Mutating a nanobody against a DUF6504 domain-containing protein

The target was a DUF6504 domain-containing protein from Arthrobacter.

Target sequence: MTAHQVDEIDPGSRPLNEEADIRFTARDEPLALRWRGSIWQVRGEPLRWSSSRSWWEPDPAGIMGQGSIMTMQYWRFRAQTGPASPILVFDICSDPRWEGWRLVRVTNLAVH

Starting nanobody sequence: QVQLVESGGGLVQAGGSLRLSCTASGYTGIIDLMAWYRQAPGKERELVAAILSDGGTGYADSVKGRFTISRDNTKNTVSLQMDSLKPEDTAVYYCNAEVYDDDDGIIYLFWGQGTQVTVSS

The two are predicted to dock like this:
Amino acid sequence: MTAHQVDEIDPGSRPLNEEADIRFTARDEPLALRWRGSIWQVRGEPLRWSSSRSWWEPDPAGIMGQGSIMTMQYWRFRAQTGPASPILVFDICSDPRWEGWRLVRVTNLAVH
Amino acid sequence: QVQLVESGGGLVQAGGSLRLSCTASGYTGIIDLMAWYRQAPGKERELVAAILSDGGTGYADSVKGRFTISRDNTKNTVSLQMDSLKPEDTAVYYCNAEVYDDDDGIIYLFWGQGTQVTVSS
């Protein structure tokens, strides 16, 4: 994927719910993601955050556990397929059902 | 023309506290994330803390338990309470905002001008 050929149809305009084919560094930080036929290399410092959900609230990924309140773990990182390619923002969420991460959002980034 | 205005920096003794504030104005869309970064002389800019629109927070390991990020959505103001300050926290602190424009589906990235924090021993 070149800088001018990023899939403009749906990156980040809607929630996603797909298995994240992601590699991590030895320090458990995102390193690279295979997505839509390309390898997206992480750039800059990834952000990790958590968010709470209760069992009575909508579960957008369908993966919230049983019981009362679940804490979801997320990474947000920036990645590109090459140095001159567009940078996208990727959000991944932990998924207890797959013992892995789910890709939940992809958004185009514009820097000013 | 989005503007981020930082305030609250200064000189403080080790073990002391400071509170930084950043107010965003002039944007269209939704502030998806506000964050603080810092840059010491000769070093790369690094993430310190972030708060997302859903209230989730993230912290660099070096500041966990000492710094607290909070957000007042009615004023689009993010604050960083910095306690138990150490000389290694000395840096220029920059406010950062990621603004999601739901018309085009793009995140726009904005930076403040920075505020100096100096922690003397």

All structures and binding outcomes described here were computational predictions, not measurements.

1. The first mutant, L to F at position 33 in the binder's CDR1, ranked lower than the starting design, which stayed as the parent sequence, the best design so far. Neither could be placed reliably on the target, so no contacts explained the drop.

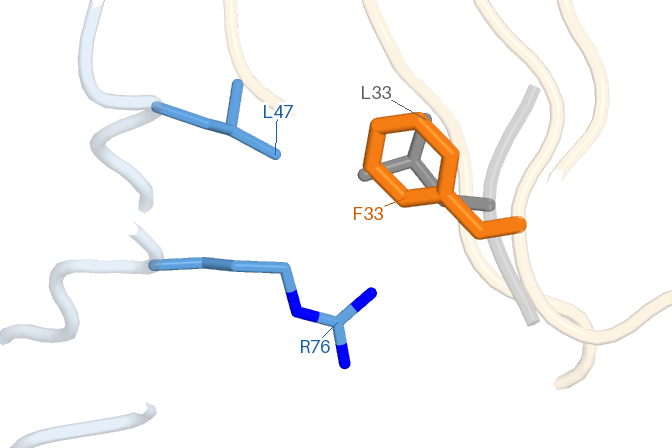
L to F at position 33, with the old side chain in gray, the new one in orange, and target L47 and R76 in blue. Dashes in these pictures mark polar contacts in a single prediction; the text goes by what most predictions agree on, which may be fewer bonds.

2. Changing T to V at position 57, in CDR2, left the ranking about where it was. The mutation exchanged a hydroxyl for a methyl group, but the binding geometry stayed uncertain, and the parent sequence was kept.

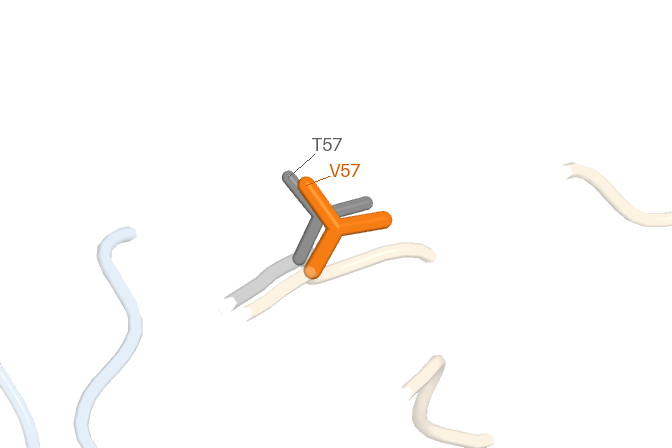
T to V at position 57, with no target residue near enough to be drawn.

3. With I to T at position 107, in CDR3, the mutant ranked lower. The side chain became smaller and more polar, though without a dependable model of either complex the cause was unclear.

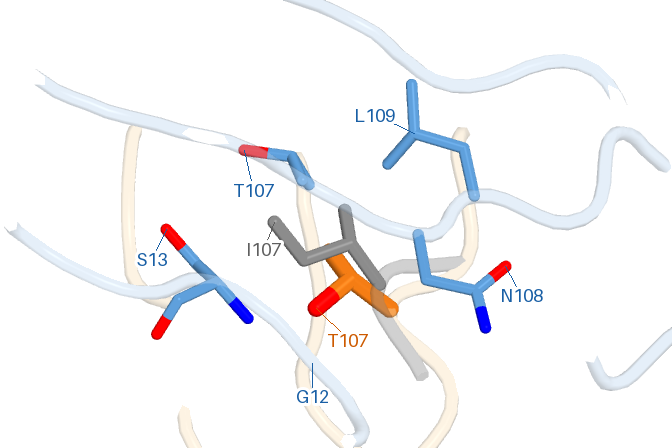
I to T at position 107, with the old binder overlaid on the new pose, beside target G12, S13, T107, N108 and L109.

4. The mutation L to Y at position 33 gave a lower rank, again with no settled placement. Both aromatic replacements had fared worse than leucine, hinting that a ring was unwelcome at this CDR1 position.

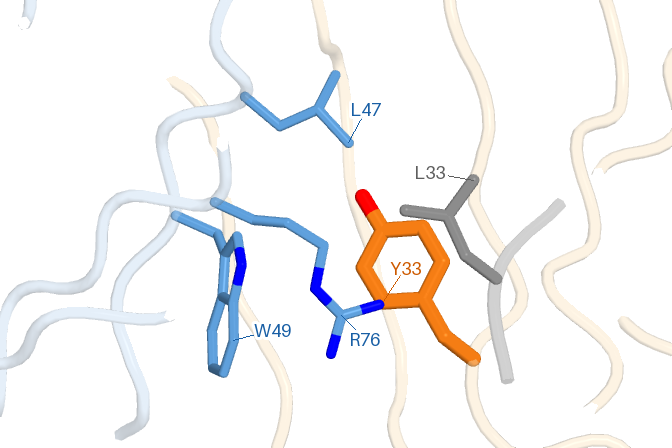
L to Y at position 33, shown with target L47, W49 and R76.

5. A mutant carrying G to Y at position 58, in CDR2, ranked roughly level with the parent sequence. Where the glycine had no assignable contacts, the tyrosine hydrogen-bonded to target E45 and rested against target L47. These plausible contacts brought no clear gain, and the mutation was not carried forward.

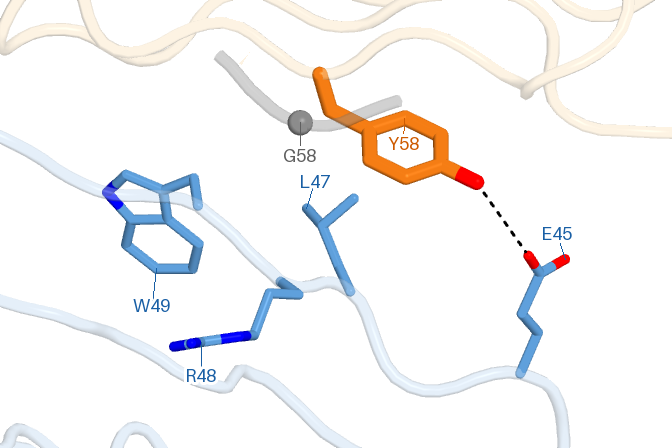
G to Y at position 58, near target E45, L47, R48 and W49.

6. Next came D to M at position 54, also in CDR2, and the design ranked lower. A short acidic side chain gave way to a longer nonpolar one, but neither complex was defined well enough to show why that mattered.

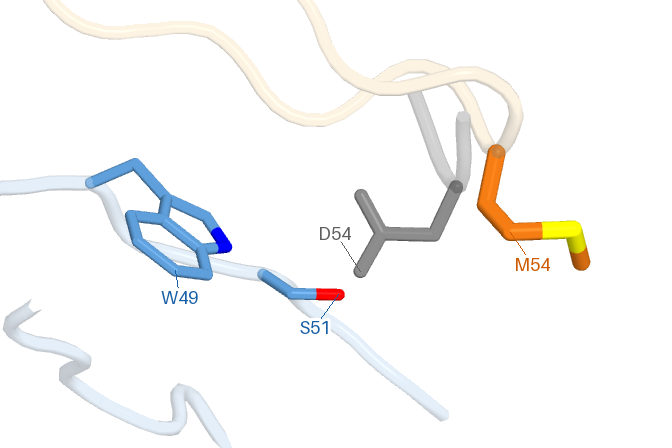
D to M at position 54, alongside target W49 and S51.

7. The mutant with I to V at position 106, in CDR3, ranked higher and became the parent sequence. The previously uncertain complex now had a defined arrangement, with binder V106 lying against target N108, L109 and A110. Valine keeps the branched, nonpolar character of isoleucine with one carbon fewer, which may have let the loop settle against the end of this target strand.

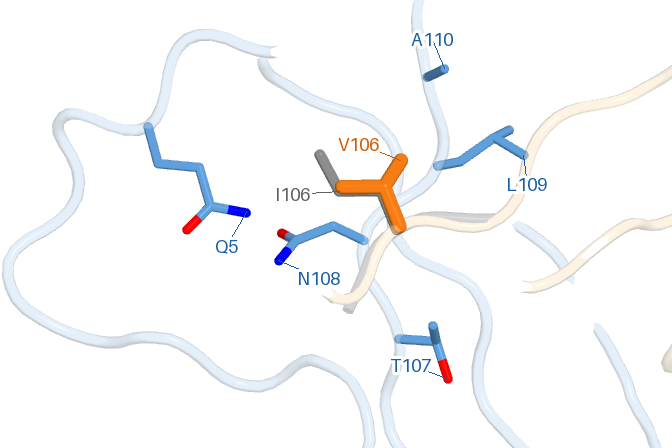
I to V at position 106, with target Q5, T107, N108, L109 and A110.

8. After the mutation G to N at position 105, in CDR3, the design ranked far higher and took over as the parent sequence, retaining V106. The glycine had only grazed target G12, T107 and N108. The asparagine hydrogen-bonded to target R14 and the backbone of target V106, and packed against target R14 and T107. Its own backbone also hydrogen-bonded with target N108, including a main-chain pairing. Nearby, binder Y100 exchanged its packing against target S13 for target R105. An amide can both donate and accept hydrogen bonds, so asparagine probably helped by tying the target's loop arginine and strand backbone to the same point on CDR3.

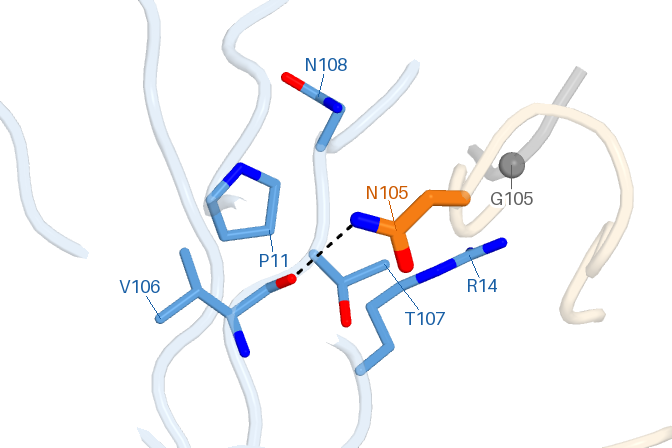
G to N at position 105, among target P11, R14, V106, T107 and N108.

9. Substituting N to H at position 105 sent the mutant far lower in the ranking. The asparagine's network with target R14, V106 and N108 gave way to a complex with no reliable geometry. Histidine can also form hydrogen bonds, but its larger ring presumably could not present them in the same places.

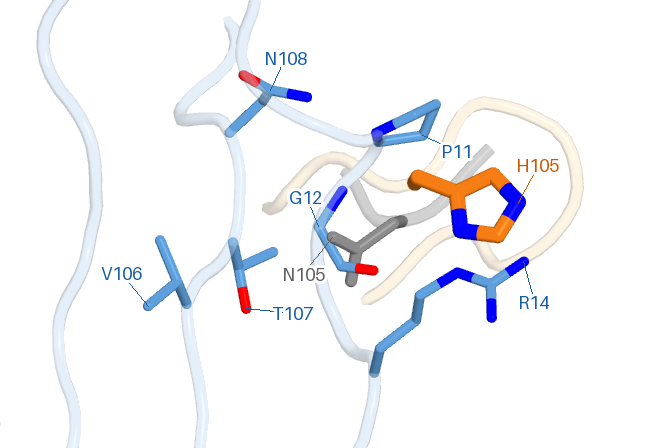
N to H at position 105, with target R14, V106, T107 and N108 among the residues drawn.

10. The mutant bearing Y to D at position 100, in CDR3, ranked far lower. The tyrosine had hydrogen-bonded to target R14 and leaned on target R105 and T107, whereas the aspartate version could not be positioned with confidence. An acid might have seemed a good match for those arginines, but the reach and packing surface of the ring apparently mattered more.

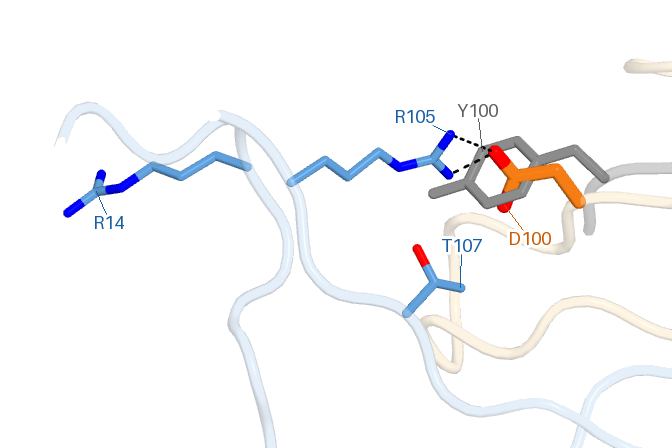
Y to D at position 100, beside target R14, R105 and T107.

11. Made in the current parent sequence, L to F at position 33 ranked far lower. The leucine had only brushed target L47 and R76, yet with phenylalanine the binder lost its defined placement. Together with the earlier aromatic mutants here, this suggested that a light contact did not mean there was room for a rigid ring.

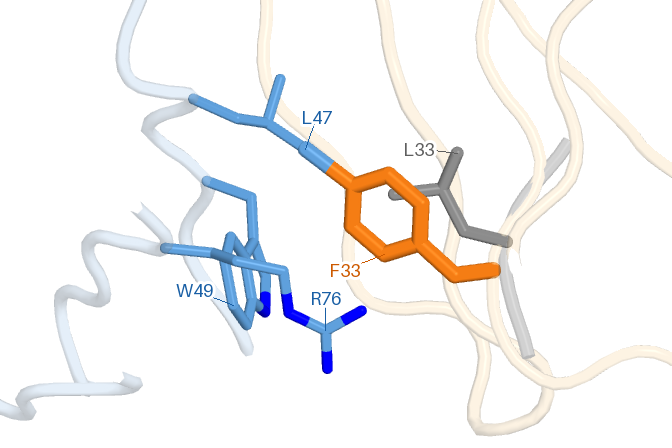
L to F at position 33, next to target L47, W49 and R76.

12. A far lower rank followed D to S at position 54. The aspartate had made glancing contact with target W49, S51 and R53, while the serine kept no consistent contact with the target. Since methionine had also ranked lower, the negative charge may have been useful near target R53, although such faint contacts did not explain the size of the drop.

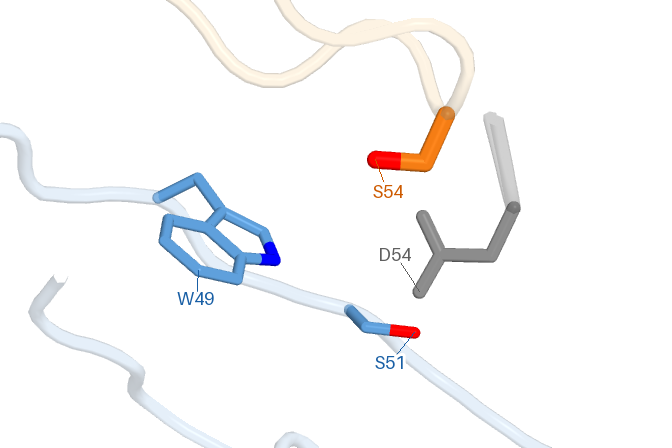
D to S at position 54, shown with target W49 and S51.

13. With N to L at position 105, the design ranked far lower. Leucine is close to asparagine in size, but its side chain could not supply the hydrogen bonds to target R14 and the V106 backbone, and no trustworthy arrangement emerged. Taken with glycine and histidine, this pointed to a need for both the compact shape and the polarity of the amide.

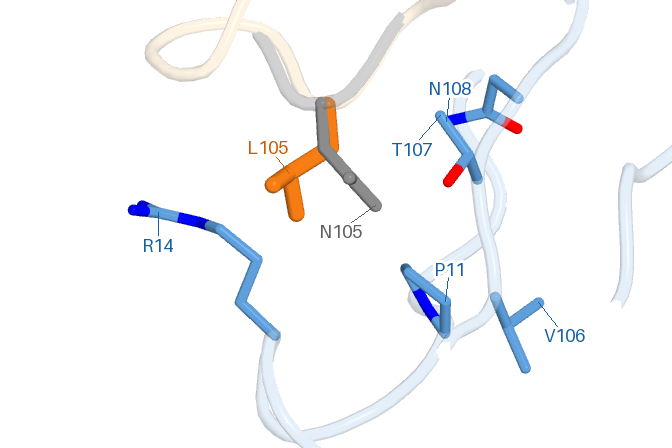
N to L at position 105, near target P11, R14, V106, T107 and N108.

14. Changing G to F at position 56, in CDR2, produced a mutant that ranked far lower. The glycine had sat just within reach of target W49 and S50, and with phenylalanine the binding geometry became uncertain. The ring may have crowded this target strand, or the loop may have needed a backbone shape that glycine adopts more easily.

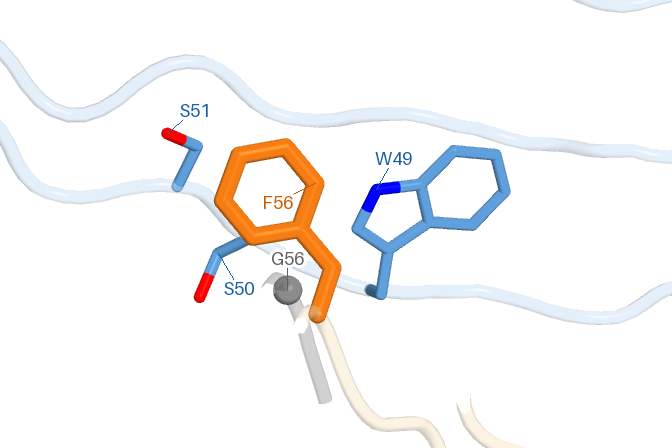
G to F at position 56, alongside target W49, S50 and S51.

15. The mutation L to P at position 52, in CDR2, moved the design higher and joined N105 and V106 in the parent sequence. Proline lay against target W49, as leucine had. Elsewhere, packing was lost between binder A50 and target L47, and between binder I107 and target L109, so the contacts did not account for the gain. One possibility was that proline's restricted backbone steadied CDR2 while its ring preserved a nonpolar surface for the tryptophan.

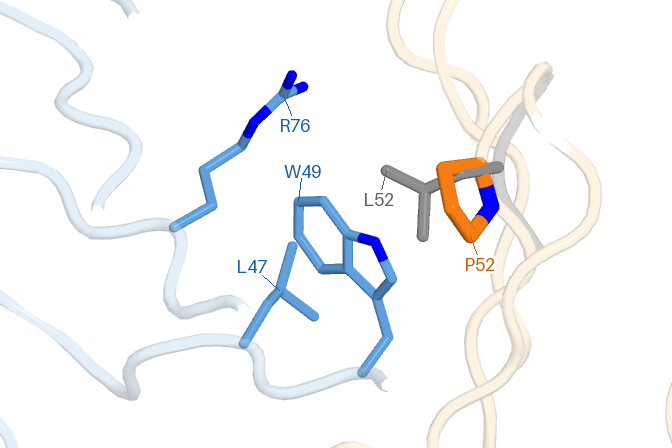
L to P at position 52, with target L47, W49 and R76.

16. For I to L at position 107, in CDR3, the ranking was essentially unchanged, and the parent sequence was retained. Both residues packed against target V89 and T107 and formed main-chain hydrogen bonds with target N108 and A110. Binder L33 also picked up contact with target W49, to no evident benefit. Given the lower rank of threonine in the starting design, this position seemed to prefer a sizeable aliphatic side chain, with either branching pattern.

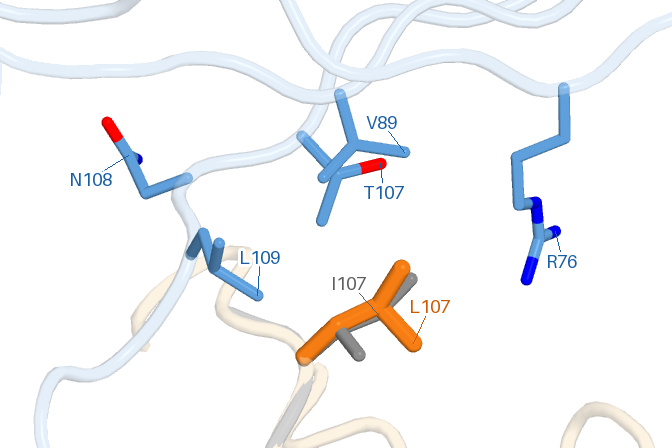
I to L at position 107, beside target R76, V89, T107, N108 and L109.

The best design overall was mutant 15, which combined L to P at position 52, G to N at position 105 and I to V at position 106. It ranked far higher than the start, and its interface was predicted with confidence.

Final nanobody sequence: QVQLVESGGGLVQAGGSLRLSCTASGYTGIIDLMAWYRQAPGKERELVAAIPSDGGTGYADSVKGRFTISRDNTKNTVSLQMDSLKPEDTAVYYCNAEVYDDDDNVIYLFWGQGTQVTVSS

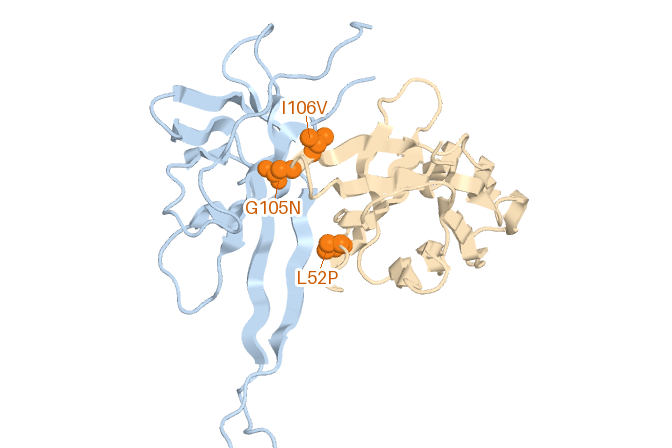
The whole final complex, with the target in pale blue, the binder in pale orange, and side chains that differ from the start as orange spheres.

The predictions favored a binder whose CDR3 backbone paired with target N108 and A110. Along that stretch, they preferred asparagine at binder position 105 to link target R14 with the strand, a compact valine at 106, and isoleucine or leucine at 107 against target V89 and T107. Binder Y100 added a hydrogen bond to target R14 and packing against target T107.

Around this core, acidic binder residues that were never varied formed salt bridges: D32 with target R76 and R105, E98 with target R76 and R78, and D102 with target R14. CDR2 met another target strand, with proline favored at binder position 52 against target W49, aspartate at 54 hydrogen-bonding to target S51, and the backbone of binder T57 pairing with target S50.

The predictions argued against aromatic rings at binder positions 33 and 56, and against the replacements tried for binder D54, Y100 and N105. Overall, they favored compact side chains with well-placed hydrogen bonds, and caution even with residues that hardly touched the target.